The target is the CRISPR-associated endonuclease Cas1 from Bacillota.

Target sequence: MSKRVKRPPDNPINALISFGNSLLYSKTITQIYHTHLNQSISFLHEPSEGRFSLSLDLAEAFKPIIVFRTIFECVNNRRIQVSKHFEKKLNYCILNETGKKIFIQAFEERINSVFEHKQLKRKTTYKNAIKLDGYKLIKFILEGKPF

Starting binder: MSKEQIKAAKLLIELMKEKNKYRGKKYSDEEYAKFFEDFLEMTKGKSKEEIDSIFDGFYELINN

The predicted pose of the binder on its target:
């Protein structure tokens, strides 16, 4: 019963979304640097927007399986709690240091977890799946010969 | 669980299905059901404005 009273609601979930997106993006960039794309990005003027665009494209397929699942696990299993793990301000909400540590741990558990990769028909980790998608992108670029 | 929770959860699942169709990928029905139920649990007891804000965050994440 608080519609009229509300400015943007207190939003710890959106703080988790922002932080989780940053972690996935950072991990995806790292996986790209371990592939031939790192050298190909140099040939494409390494503009920050171009390099980040490739990382965002690769990360997008993993956002639900990695970021949503991590957020749901932390919140729904009370690993992260609004009263303990955020710095609450009237107009914004961010993770405190304890909350960041807990979320990073849950994120790493998720990205290193094993799942059945449908295309490979074998088990692998999500971290390895990101790397494999990076290799597929390199193969597509080299065979398509755009540049 | 509220009508607003169910509406937002359905829209989230529809968004995920559209993105997966575009990429030629599919989650199983069980995987989508799990996403649906987890969203409902996470938004339990929240106002319409809170639910809409949470949905907008997930929407931006998928489209960013």
């Amino acid at each position: 019963m608080s519609k009229r009273v509300k400015r943007p609601p207190d939003n710890p979930i959106n703080a988790l979304i922002s932080f989780g997106n940053s972690l996935l993006y950072s991990k995806t960039i790292t996986q790209i640097y371990h592939t031939h794309l790192n050298q190909s990005i140099s040939f494409l003027h390494e503009p920050s927007e171009g390099r980040f665009s490739l990382s965002l494209d690769l990360a997008e397929a993993f956002k639900p399986i990695i970021v949503f699942r991590t957020i749901f696990e932390c919140v729904n299993n009370r690993r992260i709690q609004v009263s303990k793990h955020f710095e609450k301000k009237l107009n914004y909400c961010i993770l405190n240091e304890t909350g960041k540590k807990i979320f990073i741990q849950a994120f790493e558990e998720r990205i290193n977890s094993v799942f059945e990769h449908k295309q490979l028909k074998r088990k692998t980790t999500y971290k390895n799946a990101i790397k494999l998608d990076g290799y597929k992108l390199i193969k597509f670029i080299l065979e398509g010969k755009p540049f | 669980m509220s009508k607003e929770q169910i509406k937002a959860a359905k829209l989230l699942i529809e968004l995920m299905k559209e993105k997966n169709k575009y990429r030629g990928k599919k989650y199983s029905d069980e995987e989508y059901a799990k996403f649906f139920e987890d969203f409902l649990e996470m938004t339990k007891g929240k106002s319409k404005e809170e639910i809409d804000s949470i949905f907008d965050g997930f929407y931006e994440l998928i489209n960013n």

Every structure and binding effect described here is computed, not measured.

## Round 1

K25H/Y27T/I54N seems, by prediction, to diminish affinity greatly. In the starting template, binder Lys25 forms a salt bridge with target Asp133, while binder Tyr27 rests on target Pro64 and Ile65, and binder Ile54 on target Ile13. The variant has no reliable pose. Small polar side chains may cover these nonpolar surfaces poorly, but the three effects cannot be separated.

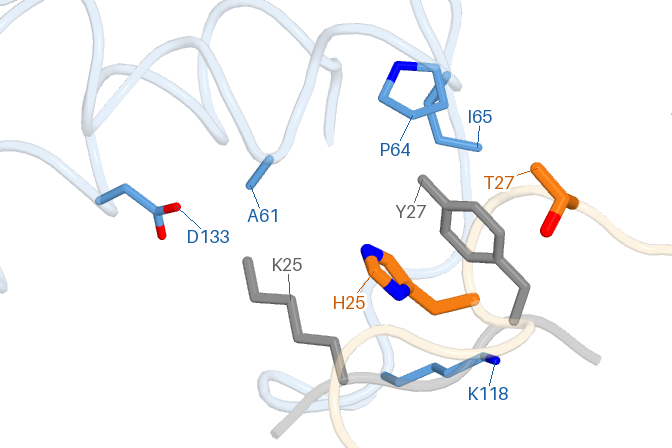
Y27T and K25H overlaid on the template pose near target Pro64, Ile65 and Asp133, with old side chains gray, new ones orange and target residues blue. Each close-up shows one of several predicted models, with close polar atoms joined by dashes; only those that persist from model to model count as bonds in the text.

## Round 2

The binder bearing Y27I/F39W/G57F is predicted to stick far worse than the template. Binder Phe39, in helix 2, lies against target Phe72, and binder Gly57, in helix 3, grazes target Asn14 and Ile17. Enlarging both may crowd the interface just as the loop loses its tyrosine, though no dependable structure confirms this.

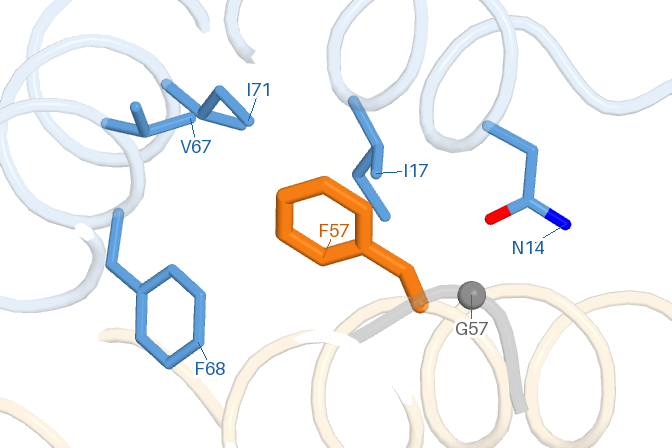
G57F overlaid on the template pose near target Asn14, Ile17 and Phe68.

## Round 3

With K25M/F58M/I62N, predicted binding improves, and the variant becomes the template. Binder position 25 trades its salt bridge for packing against target Phe62. In helix 3, Met58 keeps target Ile17, Phe68 and Phe72 but releases Ile71, and binder Asn62 lets go of target Phe68. Binder Met16 and Leu61 also lose some packing. The new nonpolar loop contact may outweigh these losses, but it is not tested alone.

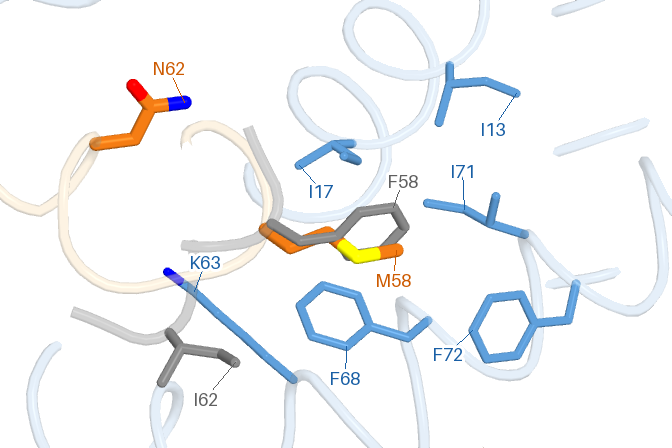
F58M and I62N beside target Ile17, Phe68, Ile71 and Phe72.

## Round 4

Y27K/K34E probably leaves the binder holding far less tightly, according to the prediction. Binder Tyr27 covers target Pro64 and Ile65 and hydrogen-bonds to the backbone of target Ala61, while binder Lys34 sits near the like-charged target Arg69. Glutamate should relieve that repulsion, so suspicion falls on the lost tyrosine, although the variant cannot be placed reliably.

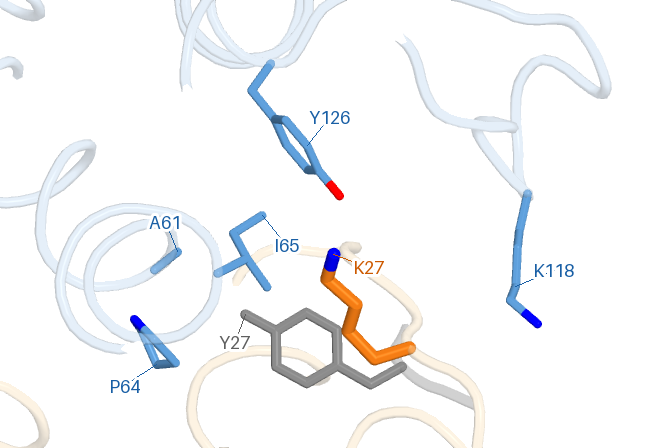
Y27K overlaid on the template pose near target Ala61, Pro64 and Ile65.

## Round 5

Once Y27M/M42L/I54L is introduced, the binder is expected to bind much more loosely. Its Met27 keeps only target Ile65, its Leu42 holds target Phe72 and Val75 but loses Ile13, and its Leu54 still meets target Ile13. Binder Ser53 also loses a backbone hydrogen bond with target Asn14. New loop contacts with target Asp133 and Phe115 apparently cannot compensate.

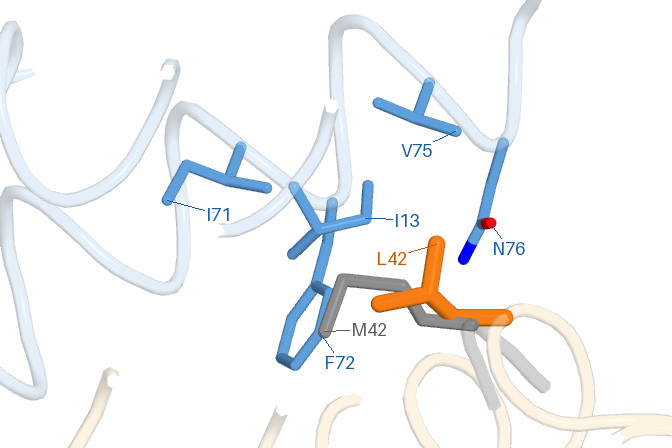
M42L beside target Ile13, Phe72 and Val75.

## Round 6

Under M25I/Y27K/M58F, predicted binding is severely impaired, and no credible pose emerges. Binder position 58 regains its original ring, a branched isoleucine replaces the methionine lying on target Phe62, and binder Tyr27 again becomes lysine. That last substitution, shared with round 4, is a plausible common cause.

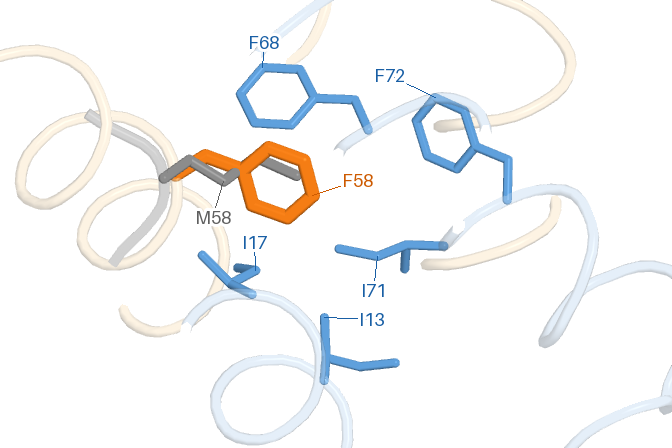
M58F beside target Ile17, Phe68 and Phe72.

## Round 7

L12R/K19I/D38E appears to diminish computed affinity sharply. Binder Leu12 has no stable target contact in this template, but binder Lys19 pairs with target Glu60, and binder Asp38 engages target Arg69, Phe72 and Asn76. Isoleucine cannot form a salt bridge, and glutamate may be too long for the aspartate's site. Without a trustworthy pose, the cause remains open.

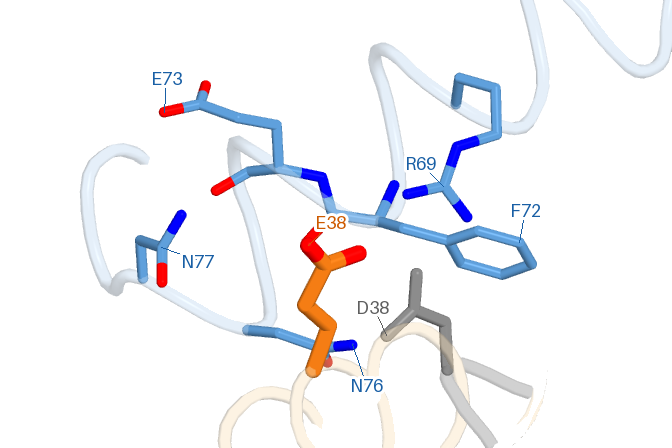
D38E overlaid on the template pose near target Arg69, Phe72 and Asn76.

## Round 8

The binder bearing F35D/N62I is predicted to stick better than the template and replaces it. In helix 2, Asp35 gives up the ring's contacts with target Pro64 and Ile65, keeps target Phe72 and forms a salt bridge with target Arg69. The restored binder Ile62 meets target Phe68, and binder Met16 and Leu61 recover their packing, although the hydrogen bond from binder Tyr27 to target Ala61 disappears. Both charge pairing and renewed nonpolar coverage may contribute.

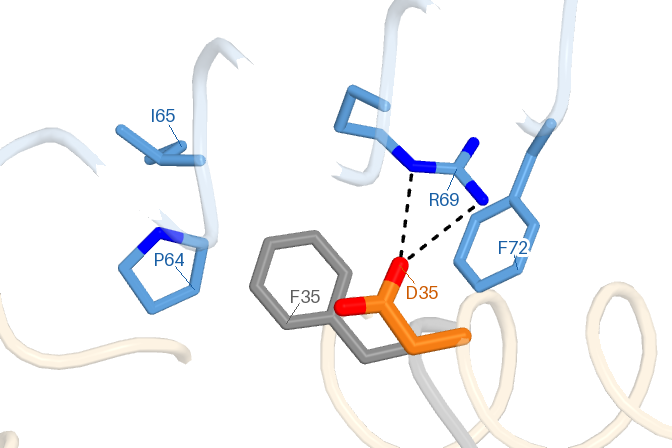
F35D beside target Pro64, Ile65, Arg69 and Phe72.

## Round 9

With K34E alone, modelled binding improves, giving a new template. Binder Lys34 places a positive charge beside target Arg69, whereas Glu34 forms a salt bridge with it. Binder Asp38 loses its own bridge to that arginine, but binder Glu31 gains a backbone hydrogen bond with it, and binder Met25 gains one with target Ala61. Turning repulsion into attraction is the likely benefit, which further implicates Y27K in round 4.

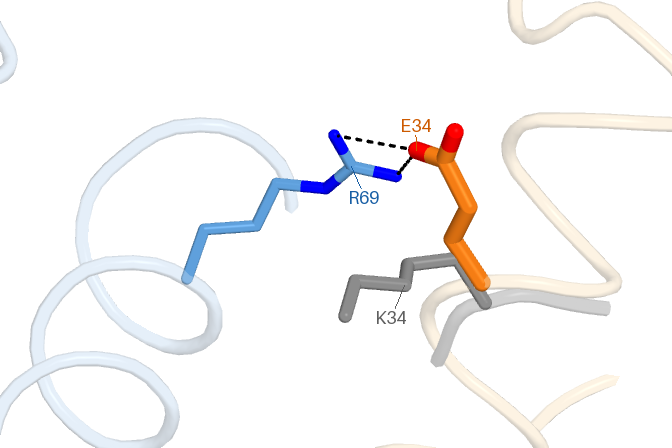
K34E beside target Arg69.

## Round 10

Y27W/D35E is expected to leave the binder attached far less tightly. Binder Tyr27 now rests on target Ile65 and hydrogen-bonds to its backbone, while binder Asp35 meets target Arg69 and Phe72. Both substitutions preserve chemical class but add size, which suggests a close fit at one site or both. The variant's pose is too uncertain to tell.

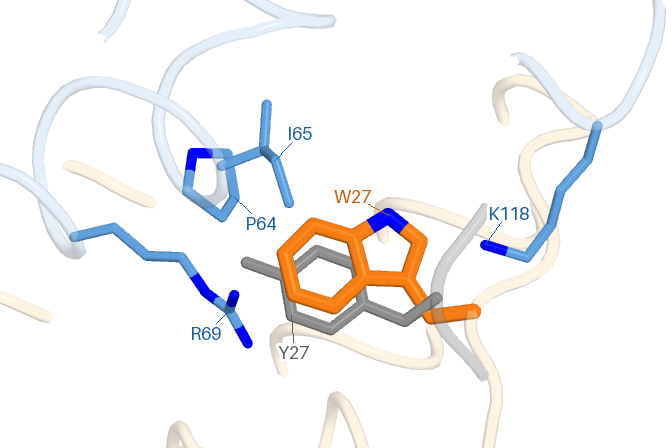
Y27W overlaid on the template pose near target Pro64, Ile65 and Arg69.

## Round 11

Once R23K is made, the modelled binder binds much more loosely. Arg23, in the binder's loop, hydrogen-bonds to the backbone of target Asp57, whereas lysine finds no lasting partner. The pose shifts, and contacts with target Ala61, Arg69 and Val75 are lost. Because charge is unchanged, the reach and hydrogen-bonding geometry of arginine seem to be what matter.

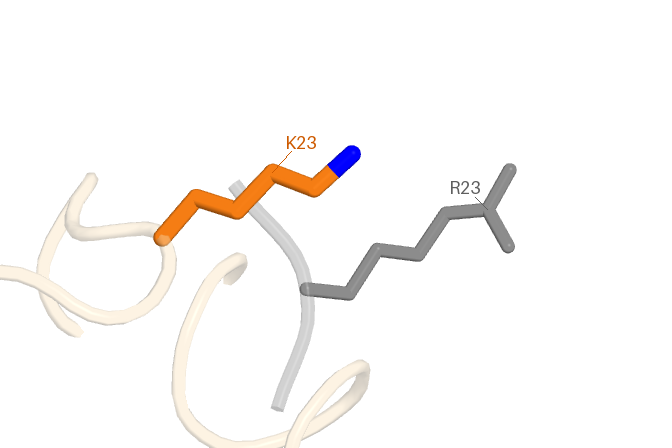
R23K with the old binder overlaid on the new pose and no target residue near enough to draw.

## Round 12

Computed binding under M16F/E34Q/G57W is impaired. Binder Phe16 keeps the methionine's contacts with target Pro64 and Phe68, and binder Trp57 spreads over target Arg7, Pro8, Pro9, Asn14 and Ile17. The binder's neutral Gln34, however, loses the salt bridge to target Arg69. Although binder Glu31 picks up such a bridge, the added contacts apparently do not repay the combined cost.

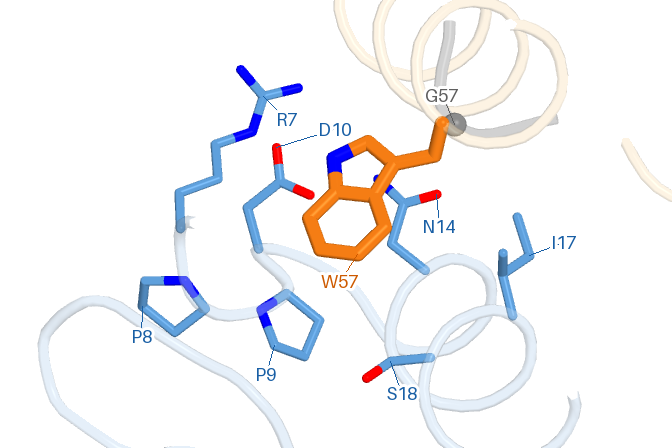
G57W beside target Arg7, Pro8, Pro9, Asn14 and Ile17.

## Round 13

D38T/F39W seems to diminish predicted affinity greatly. Both helix 2 residues lie against target Phe72 in the template, and binder Asp38 also makes a backbone hydrogen bond with target Asn76. Threonine may weaken the helix, and tryptophan, also present in round 2, may be too bulky. No reliable pose distinguishes these possibilities.

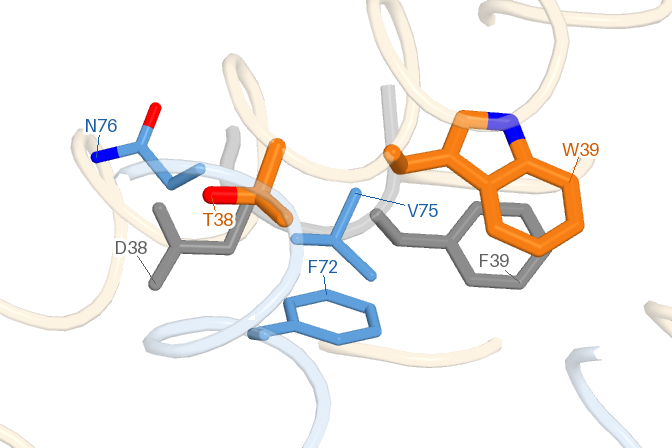
D38T and F39W beside target Phe72, Val75 and Asn76.

## Round 14

The binder bearing D35H/D38E is computed to stick far worse than the template, with no convincing placement. Histidine removes a negative charge paired with target Arg69, and glutamate lengthens a side chain lying on target Phe72. Either could unsettle helix 2 of the binder.

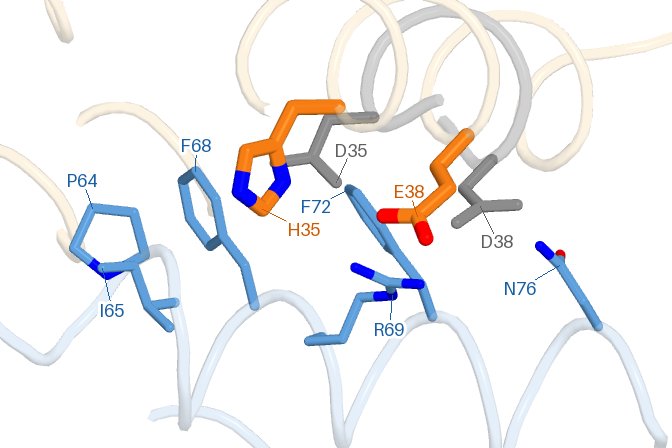
D38E and D35H beside target Arg69, Phe72 and Asn76.

## Round 15

With M16F alone, predicted binding deteriorates. From helix 1, the ring keeps target Pro64 and Phe68 and also reaches Ile65 and Arg69. Meanwhile, binder Tyr27 loses its hold on target Ile65, and binder Met25 its backbone bond to target Ala61. The ring appears to gain contacts at the loop's expense, and may account for part of the decline in round 12.

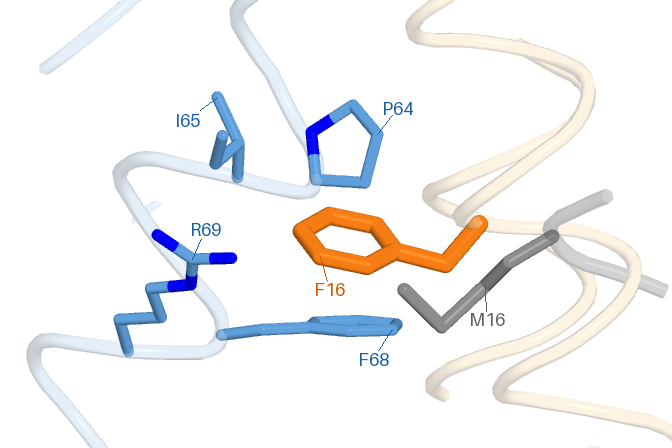
M16F beside target Pro64, Ile65, Phe68 and Arg69.

## Round 16

By the prediction, Y27M/G57M/L61M probably leaves the binder holding less tightly. Its Met61 reproduces the leucine's contacts, and its Met57 adds packing against target Asn14, Ile17 and Ser18. Binder Met27 touches target Ile65 and Arg69 but lacks the tyrosine's hydrogen bond, and binder Glu31 replaces Glu34 in pairing with that arginine. Backbone bonds to target Ala61 and Arg69 also vanish, so lost polar contacts may outweigh the extra packing.

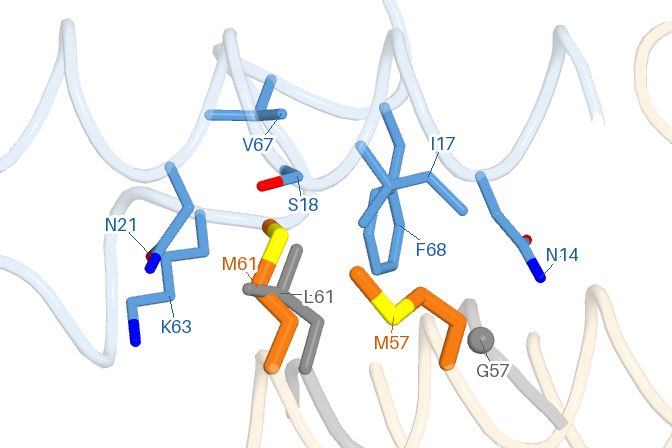
L61M and G57M beside target Asn14, Ile17, Ser18 and Phe68.

## Round 17

Once E60V is introduced, the binder is predicted to bind far more loosely and has no dependable pose. Binder Glu60, in helix 3, forms a salt bridge with target Arg4 that valine cannot make. The pair may be an important anchor, although valine's low helix propensity could also contribute.

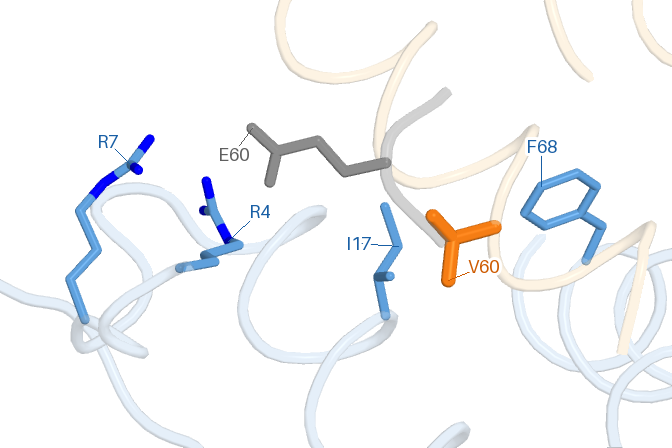
E60V overlaid on the template pose near target Arg4 and Arg7.

## Round 18

Under R23H/D38E, modelled binding is severely impaired, and the pose is uncertain. Histidine is probably too short to reach the backbone of target Asp57 as binder Arg23 does, while glutamate again alters the contact with target Phe72 and Asn76. Earlier rounds cast suspicion on both positions, so neither takes the blame alone.

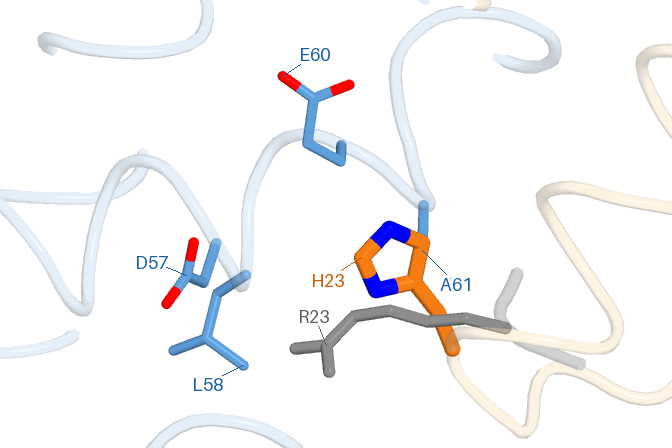
R23H beside target Asp57, Leu58, Glu60 and Ala61.

## The final design

The best design is the template from round 9, which carries K25M/K34E/F35D/F58M and is predicted to bind far better than the start.

Final binder: MSKEQIKAAKLLIELMKEKNKYRGMKYSDEEYAEDFEDFLEMTKGKSKEEIDSIFDGMYELINN

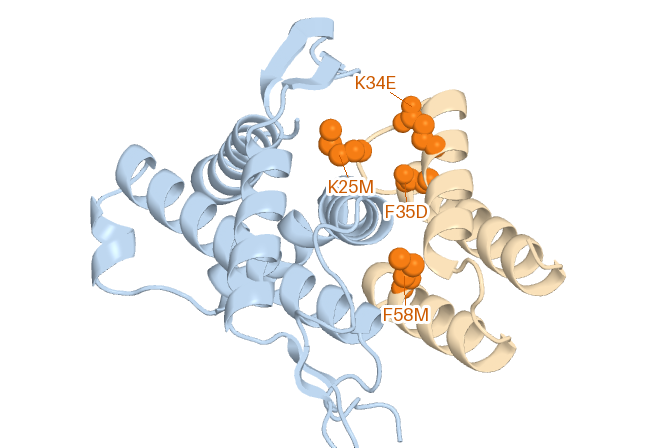
The final complex, with the target pale blue, the binder pale orange and side chains that differ from the start as orange spheres.

The predictions favor a nonpolar center, in which binder Met16, Phe39, Met42, Ile54, Met58, Leu61 and Ile62 cover the target surface around Ile13, Ile17, Pro64, Phe68 and Phe72. Around it they favor complementary charges: binder Glu34 and Asp35 facing target Arg69, binder Glu60 facing target Arg4, and binder Lys19 facing target Glu60. In the binder's loop, Arg23, Met25 and Tyr27 hydrogen-bond to the target backbone, with the latter two also supplying packing.

Single substitutions argue against lysine at binder positions 23 and 34, phenylalanine at 16 and valine at 60. Replacing binder Tyr27 or Asp38, or enlarging Phe39 or Gly57, always accompanies weaker predicted binding, though these changes are tested only in combinations. Overall, the predictions favor matching the target's charges and preserving the loop's hydrogen bonds over adding bulk.